Side-chain replacements in an antibody against an LprI-like protein

The target is the lysozyme inhibitor LprI-like N-terminal domain-containing protein: MKSLFLFLLLTTGSLVAFSQTQSAMNKQAGQDYKDADKKLNDIYQLILKDYAANKAFISNLKDAQRIWIQFRDAQVKAMYPAAAKNYGSVFPMCRANYLTELTHQRTEALRVWLNGLPQGDVCTGSIGDKTGN

The starting antibody Fv, numbered sequentially along each of its heavy and light chains, is: VH: DVQLQESGPSLVKPSQTLSLTCSVTGDSITSDSWSWIRKFPGNRLEYMGYVSFEGDTFYNPSLKSRISITRDTSKNQYYLDLNSVTTEDTATYYCANGNLRYWGQGTLVTVSA VL: DIVLTQSPATLSVTPGNSVSLSCRASQSVDIDLHWYQQKSHESPRLLIKAADILMSGIPSRFSGSGSGTDFTLSINSVETEDFGMYFCQQGKTDNPTFGGGTKLEIK

Structure prediction before any mutation:
Amino acid sequence: MKSLFLFLLLTTGSLVAFSQTQSAMNKQAGQDYKDADKKLNDIYQLILKDYAANKAFISNLKDAQRIWIQFRDAQVKAMYPAAAKNYGSVFPMCRANYLTELTHQRTEALRVWLNGLPQGDVCTGSIGDKTGN
Amino acid sequence: DVQLQESGPSLVKPSQTLSLTCSVTGDSITSDSWSWIRKFPGNRLEYMGYVSFEGDTFYNPSLKSRISITRDTSKNQYYLDLNSVTTEDTATYYCANGNLRYWGQGTLVTVSA
Amino acid sequence: DIVLTQSPATLSVTPGNSVSLSCRASQSVDIDLHWYQQKSHESPRLLIKAADILMSGIPSRFSGSGSGTDFTLSINSVETEDFGMYFCQQGKTDNPTFGGGTKLEIK
Repeated sequence: MKSLFLFLLLTTGSLVAFSQTQSAMNKQAGQDYKDADKKLNDIYQLILKDYAANKAFISNLKDAQRIWIQFRDAQVKAMYPAAAKNYGSVFPMCRANYLTELTHQRTEALRVWLNGLPQGDVCTGSIGDKTGN
Repeated sequence: DVQLQESGPSLVKPSQTLSLTCSVTGDSITSDSWSWIRKFPGNRLEYMGYVSFEGDTFYNPSLKSRISITRDTSKNQYYLDLNSVTTEDTATYYCANGNLRYWGQGTLVTVSA
Repeated sequence: DIVLTQSPATLSVTPGNSVSLSCRASQSVDIDLHWYQQKSHESPRLLIKAADILMSGIPSRFSGSGSGTDFTLSINSVETEDFGMYFCQQGKTDNPTFGGGTKLEIK
């Protein structure tokens, strides 16, 4: 099975065997990307709120995020440089999954401004520096 | 490391003003916003308000006519004044920074005739 | 104001078992939902920020999940030092609010 995605069915009962169409999988992957994108934006806005008094950090973080969006889109073009029709019916799912992965990586890179660094880390930079003073 | 310490009376009579001080060490008071929170008997927490790093204030609407939060940057302290207290104001009072990560030890204030 | 409803009010557990604590908001707070632990005679301690971000220095047996209105704090394999009160707090509005708390106690 994909067997490891069985619905738990735990021993049991009437088996429910699903065969998702590629169209349904494409739609689910698109929704997963929208959810990842919302999470990233929510994290980003919380950082902006927490550090609002550190104007230098806020300005630089906004620049970094704008550039990251450009990088994300260029990276997707490098992964899929041909016209969409050349990749077949799985392409919307694959592209959305790649966007999701890039977006999760960015969310992880930003989380340190919310949860801090381990005790004893001396390479803290702006992490925890709410005002820049 | 930021440390906060509440100080003030442990007993206040009804109709008086409850006045507390929070002393901040390990950071400048201008480096953050600073909050007051209280915990009633029965474990209910209430956010009371803050003073911002720029000196602006926010007060919980339920307290707005009675509360004042001020600061003295030269002493690295900020203050809570709660006017016209009643027995319903009996609580443990905490100071904390703006994102509520660092808290003082808390001080129990009893309002009793 | 946004009301946060925590359930159950009290949760009795044998050390070694896992538990989940619920916090439900009266309207969406997106991910601006935070979890605190308060042990007897101590100040609140921030465990989880932004629904699921474990604070540095908090044991990995704690985790958070949820967004919008429904949130969960999970403790995998409860240890004796985990007993105490747990509060959720929303920061979405200018007037932050707290849940009523869940008391975690030994069974």

All structures and outcomes here are computed predictions, and none has been confirmed by experiment.

The first variant changes heavy phenylalanine 53 to leucine and light glycine 91 to tryptophan, and it greatly underperforms the starting design in silico. Originally, heavy Phe53 rests against target Ala53, and the backbone of light Gly91 hydrogen-bonds to target Lys49. Tryptophan may be too bulky for the glycine's place, but the variant has no reliable predicted placement in which to check this. The starting design remains the current lead.

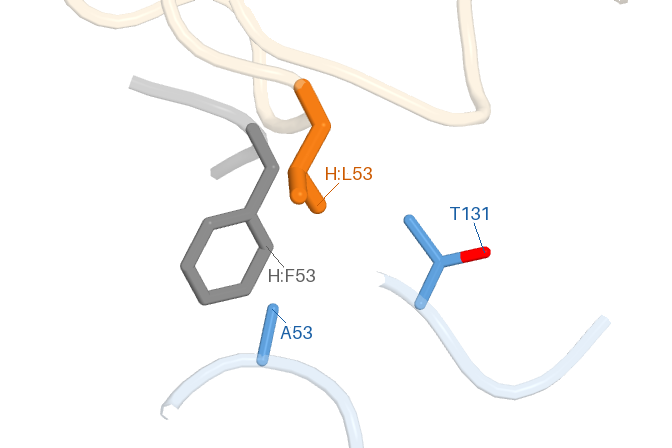
Heavy phenylalanine 53 to leucine, with the old side chain gray, the new one orange, and target Ala53 and Thr131 blue. Dashes in these pictures mark polar contacts in a single prediction; some don't hold up in repeat predictions, and the text doesn't count them.

Changing light aspartate 52 to glutamate and light serine 56 to alanine also underperforms in silico by a wide margin. In the current lead, light Asp52 forms salt bridges with target Lys39 and Arg111, and light Ser56 hydrogen-bonds to the backbone of target Leu117. Glutamate holds its charge farther out and alanine lacks a hydroxyl, so either could explain why no dependable complex emerges.

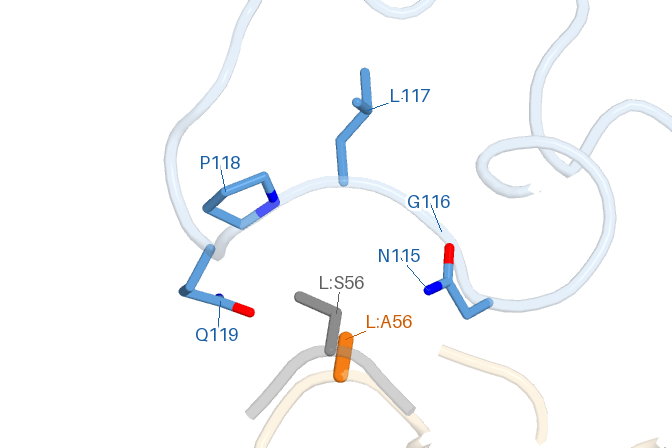
Light serine 56 to alanine, beside target Asn115 through Gln119.

With heavy aspartate 32 to glutamine and light aspartate 30 to glutamine, the antibody underperforms severely in silico. Heavy Asp32 has no consistent partner, while light Asp30 pairs with target Lys38 and lies near the like-charged target Asp42. Removing the acids may cost more attraction than it relieves repulsion, though the new contacts are uncertain.

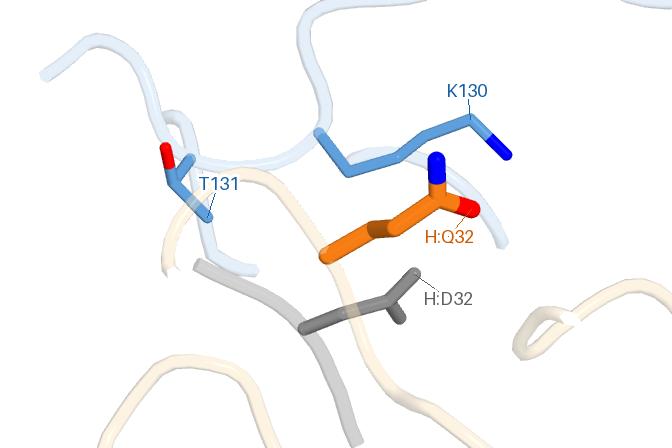
Heavy aspartate 32 to glutamine, with target Lys130 and Thr131.

Next, heavy arginine 101 to histidine joins light methionine 55 to histidine, and the pair underperforms in silico. Heavy Arg101 only grazes target Asn115, whereas light Met55 lies against it. A rigid ring may fit there less well than flexible methionine, but the variant cannot be placed with confidence.

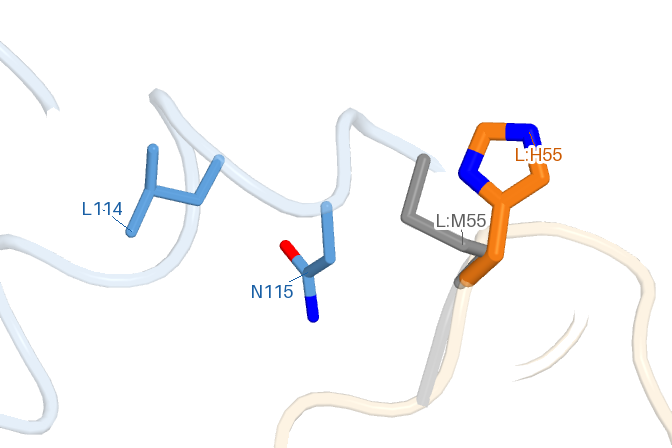
Light methionine 55 to histidine, overlaid on the earlier design's pose near target Leu114 and Asn115.

A variant carrying light aspartate 52 to arginine and light methionine 55 to aspartate underperforms heavily in silico. Its position on the target is unresolved. Arginine would put a positive charge beside target Lys39 and Arg111, plausibly turning attraction into repulsion. The loss of methionine against target Asn115 may also contribute.

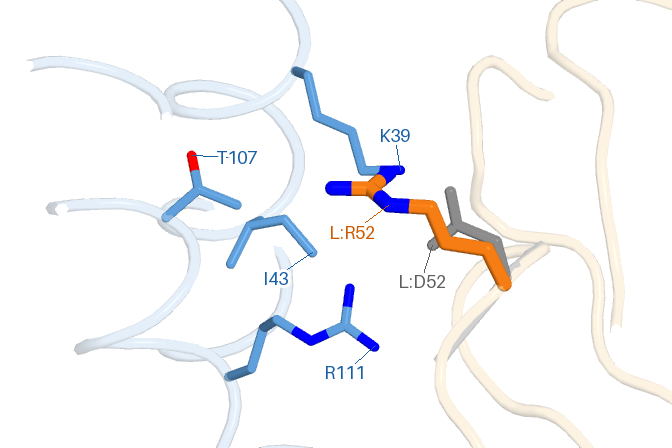
Light aspartate 52 to arginine, overlaid on the earlier design's pose near target Lys39, Ile43 and Arg111.

Heavy phenylalanine 53 to lysine, together with light isoleucine 31 to valine, greatly underperforms in silico. In the current lead, heavy Phe53 meets target Ala53, and light Ile31 lies along a target helix at Lys39, Asp42, Ile43 and Leu46. Both replacements reduce nonpolar surface, but without a credible complex the cause stays open.

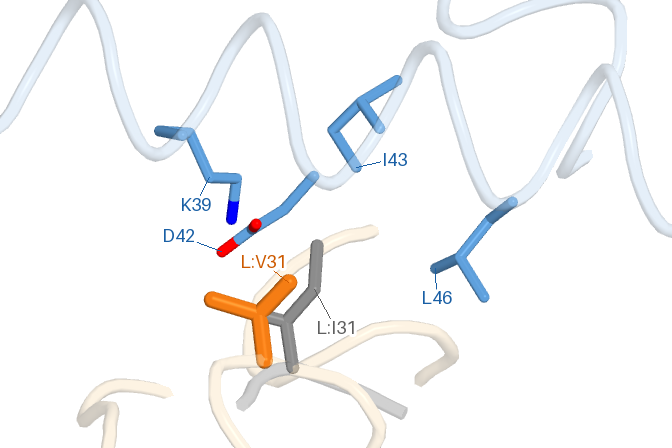
Light isoleucine 31 to valine, with target Lys39, Asp42, Ile43 and Leu46.

Changing light serine 56 to tyrosine and light asparagine 95 to proline outperforms the current lead in silico. Light residue 56, in the CDR-L2 loop, keeps its backbone hydrogen bond with target Asn115 and its contact with target Gly116. It gives up the hydrogen bond to target Leu117 and now lies against that residue and target Pro118, nonpolar surfaces that suit an aromatic ring. Light residue 95 has no lasting target contact before or after, though proline might stiffen its loop. Both replacements are carried forward and share the credit.

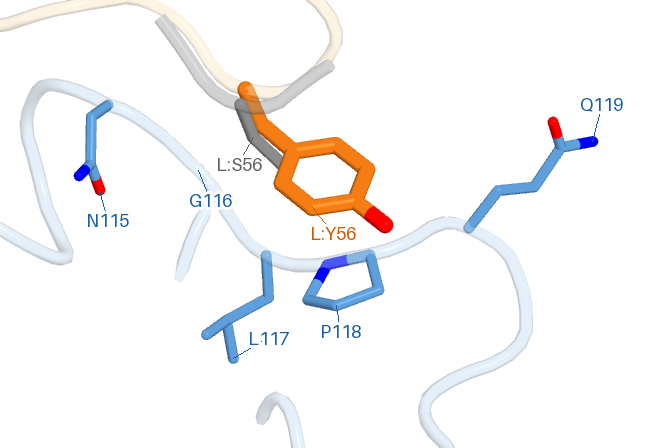
Light serine 56 to tyrosine, beside target Asn115 through Gln119.

Adding heavy phenylalanine 53 to tryptophan and light proline 96 to lysine gives a variant that outperforms in silico. Heavy Trp53, in CDR-H2, covers target Ala52 and Ala53, as phenylalanine does in the current lead. Neither residue at light position 96 steadily touches the target, and light Ile31 loses contact with target Leu46. The larger ring may cover the alanines better, but the contacts do not explain the gain. This variant becomes the current lead.

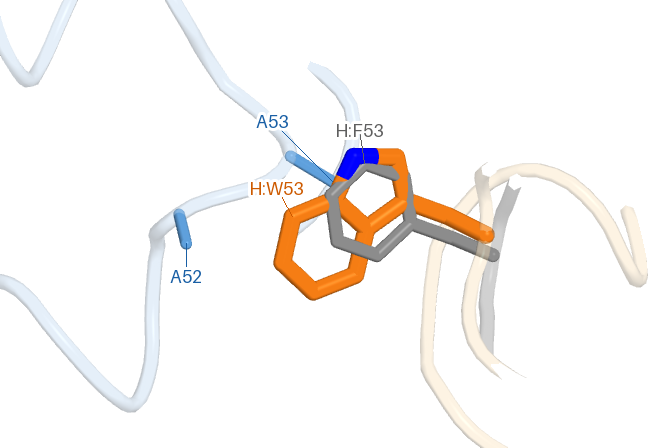
Heavy phenylalanine 53 to tryptophan, with target Ala52 and Ala53.

The pairing of light lysine 49 to valine with light aspartate 52 to glutamine underperforms in silico. Light Lys49, a framework residue, forms a salt bridge with target Asp50 and touches target Leu114. Valine touches target Leu114 and Asn115 but has no charge to offer. Light Gln52 trades the salt bridges to target Lys39 and Arg111 for a hydrogen bond to Lys39, and heavy Asn99 loses its hydrogen bond to target Asp50. New contacts elsewhere, including a hydrogen bond from heavy Asp1 to target Gln119, apparently do not compensate.

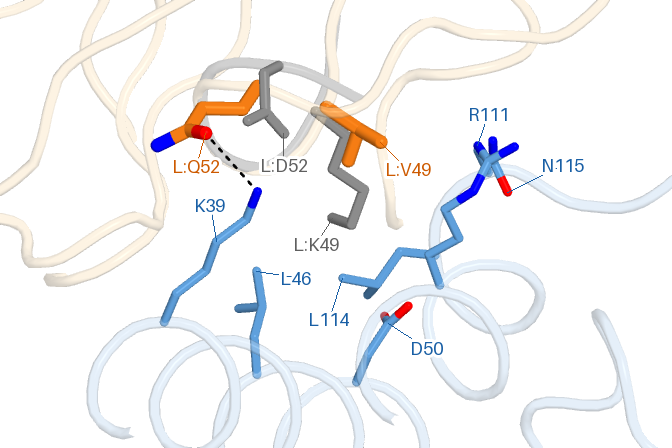
Light lysine 49 to valine and light aspartate 52 to glutamine, with target Lys39, Asp50, Arg111 and Leu114.

With heavy serine 31 to glycine and light isoleucine 31 to serine, the antibody outperforms the current lead in silico. Heavy Ser31 rests on target Thr131, which glycine merely brushes. Light Ser31, in CDR-L1, gives up isoleucine's contacts with target Lys39 and Ile43 but hydrogen-bonds to target Asp42. Nearby, light Asp32 now reaches target Leu46, and the backbone of light Ala50 hydrogen-bonds to target Lys39. A small polar residue may let the loops settle better against this charged helix. Both replacements are kept, their separate effects unknown.

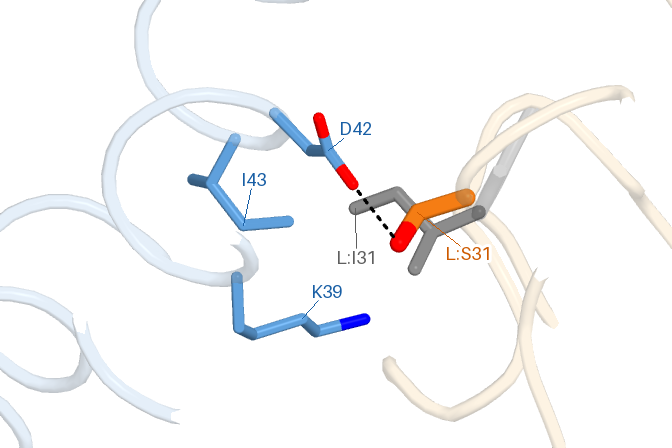
Light isoleucine 31 to serine, with target Lys39, Asp42 and Ile43.

Light serine 31 to glycine, combined with light glycine 91 to tryptophan, underperforms sharply in silico. The hydroxyl that bonds to target Asp42 is gone, a large ring arrives where the light backbone meets target Lys49, and no trustworthy complex results. Both variants with light Trp91 fare badly, which suggests crowding without isolating it.

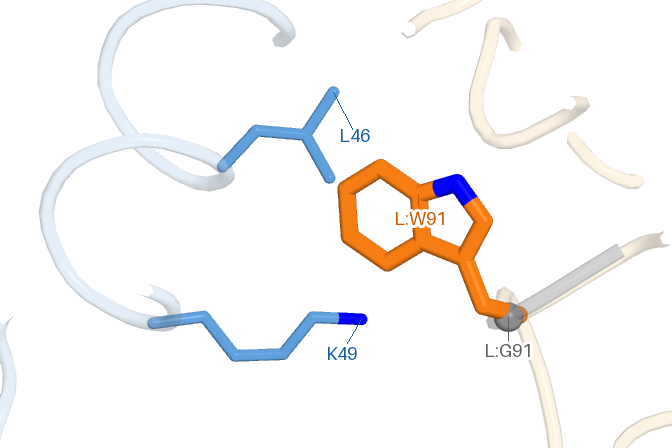
Light glycine 91 to tryptophan, overlaid on the earlier design's pose near target Leu46 and Lys49.

The next variant, heavy glycine 31 to leucine with light aspartate 52 to glutamine, underperforms in silico by a large margin. The charge facing target Lys39 and Arg111 is again removed. Unlike the earlier variant with light Gln52, this one cannot be reliably positioned, so leucine may add a poor fit near target Lys130 and Thr131, though the two differ elsewhere too.

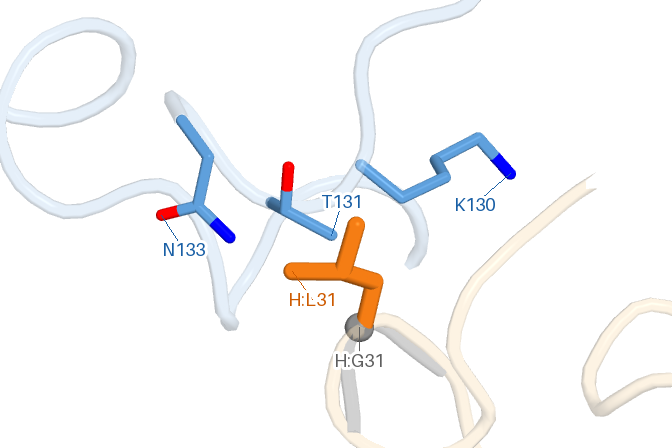
Heavy glycine 31 to leucine, overlaid on the earlier design's pose near target Lys130, Thr131 and Asn133.

Changing heavy glycine 31 to serine and light tyrosine 56 to serine restores two starting residues and underperforms in silico. Heavy Ser31 regains target Thr131. Light Ser56 recovers its hydrogen bond to target Leu117 but lacks the ring's contact with target Leu117 and Pro118. Additional contacts appear, such as light Ile53 against target Ile43, yet seem to be worth less than what is lost.

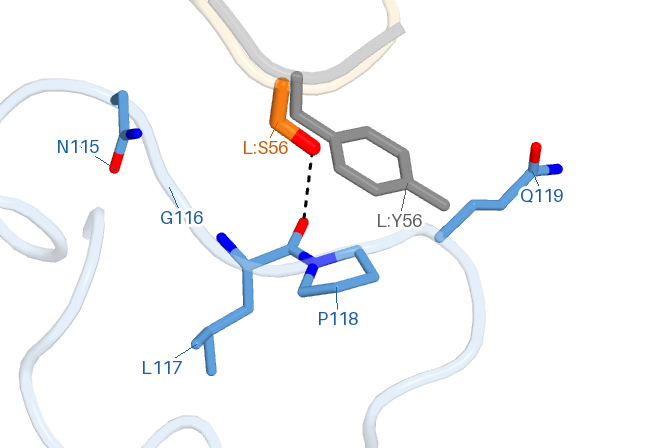
Light tyrosine 56 to serine, beside target Asn115 through Gln119.

A variant with light aspartate 52 to glutamate and light leucine 54 to phenylalanine greatly underperforms in silico. Light Leu54 only skims target Asn115 in the current lead, and the new contacts cannot be established. This second setback involving glutamate suggests that pairing with target Lys39 and Arg111 depends on length as well as charge.

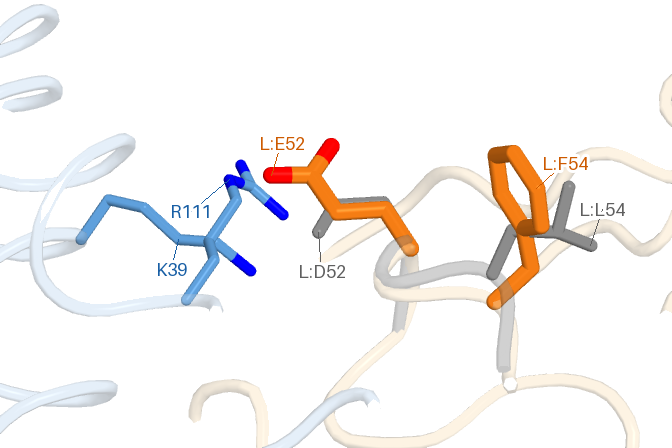
Light aspartate 52 to glutamate and light leucine 54 to phenylalanine, overlaid on the earlier design's pose near target Lys39 and Arg111.

Light aspartate 52 to glycine plus light isoleucine 53 to serine likewise underperforms severely in silico. Besides removing the acid, this takes away the nonpolar side chain lying against target Arg111, Leu114 and Asn115. Losing neighboring anchors could explain why no convincing arrangement is predicted.

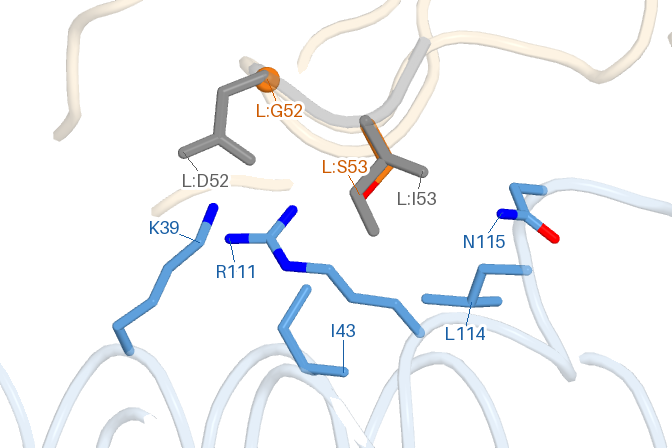
Light aspartate 52 to glycine and light isoleucine 53 to serine, overlaid on the earlier design's pose near target Lys39, Arg111, Leu114 and Asn115.

When light serine 31 to isoleucine accompanies light tyrosine 56 to serine, the variant underperforms in silico. Isoleucine spreads over target Lys39, Asp42, Ile43 and Leu46, but the hydrogen bond to Asp42 disappears, as does the one from light Ala50 to target Lys39. Light Ser56 again exchanges ring packing for a hydrogen bond to target Leu117. Both variants that remove the tyrosine lose ground, which supports its value without proving it.

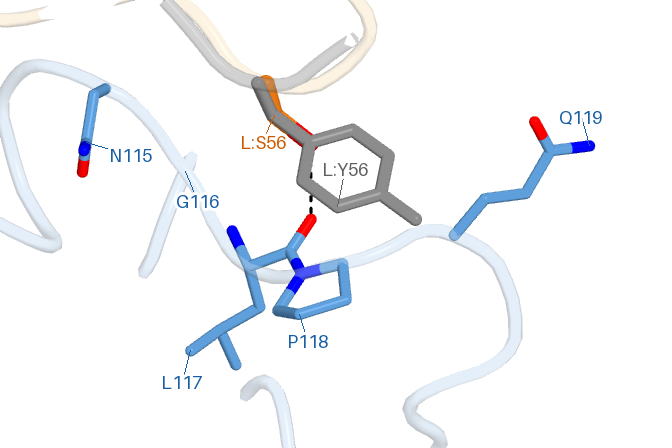
Light tyrosine 56 to serine, with the target loop from Asn115 to Gln119.

Heavy asparagine 99 to lysine, paired with light methionine 55 to glutamine, underperforms in silico. Heavy Asn99, in CDR-H3, hydrogen-bonds to target Asp50. Lysine still touches that acid but forms no salt bridge, and it brings its charge close to target Lys49. Light Gln55 stays against target Asn115 and adds a hydrogen bond to the backbone of target Leu114, while light Tyr56 gains contact with target Gln119. The lost bond and the repulsion may outweigh these additions.

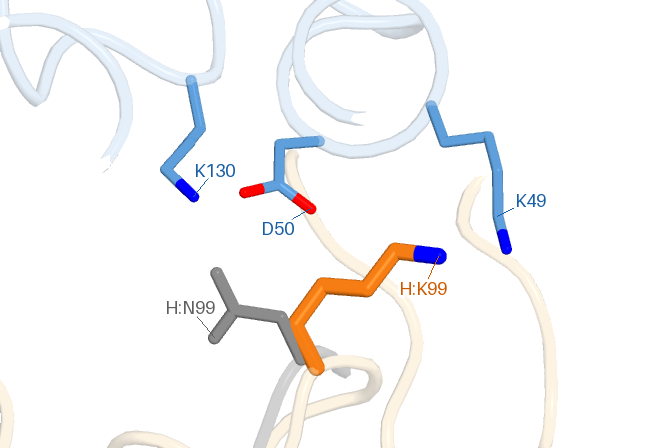
Heavy asparagine 99 to lysine, with target Lys49, Asp50 and Lys130.

The best design overall is the tenth variant, carrying heavy Gly31 and Trp53 with light Ser31, Tyr56, Pro95 and Lys96. It far outperforms the starting design in silico, and its interface is predicted with moderate confidence. Its sequence is: VH: DVQLQESGPSLVKPSQTLSLTCSVTGDSITGDSWSWIRKFPGNRLEYMGYVSWEGDTFYNPSLKSRISITRDTSKNQYYLDLNSVTTEDTATYYCANGNLRYWGQGTLVTVSA VL: DIVLTQSPATLSVTPGNSVSLSCRASQSVDSDLHWYQQKSHESPRLLIKAADILMYGIPSRFSGSGSGTDFTLSINSVETEDFGMYFCQQGKTDPKTFGGGTKLEIK

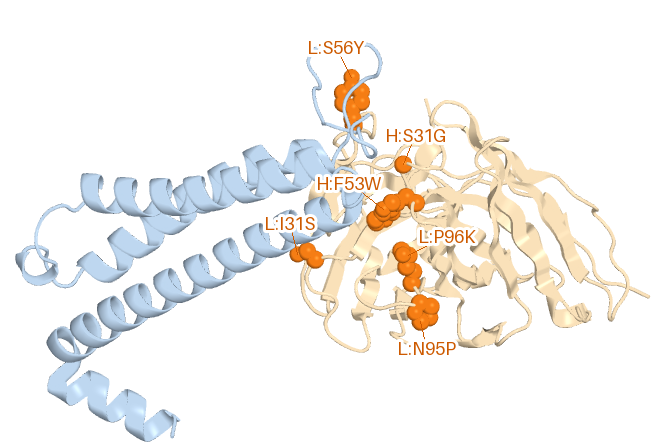
The whole final complex, with the target pale blue, the antibody pale orange, and side chains that differ from the start as orange spheres.

Against this target, the predictions favor an interface carried mostly by the light chain, with charges matched to the target's helices. Light Asp52 faces target Lys39 and Arg111, light Asp30 faces target Lys38, light Asp32 faces target Lys49, and light Lys49 faces target Asp50. Compact, neutral hydrogen-bonding residues suit the target's acids, with light Ser31 at target Asp42 and heavy Asn99 at target Asp50. On the target's loops the predictions favor aromatic rings, with light Tyr56 over target Leu117 and Pro118 and heavy Trp53 over target Ala52 and Ala53. Light Ile53 and Met55 supply nonpolar contact around target Asn115.

The predictions argue most consistently against lengthening, neutralizing or reversing the charged side chain of light Asp52. They also disfavor bulk at light Gly91 or heavy Gly31, and a positive charge at heavy position 99. Because every replacement is tested alongside another, each of these preferences remains an inference.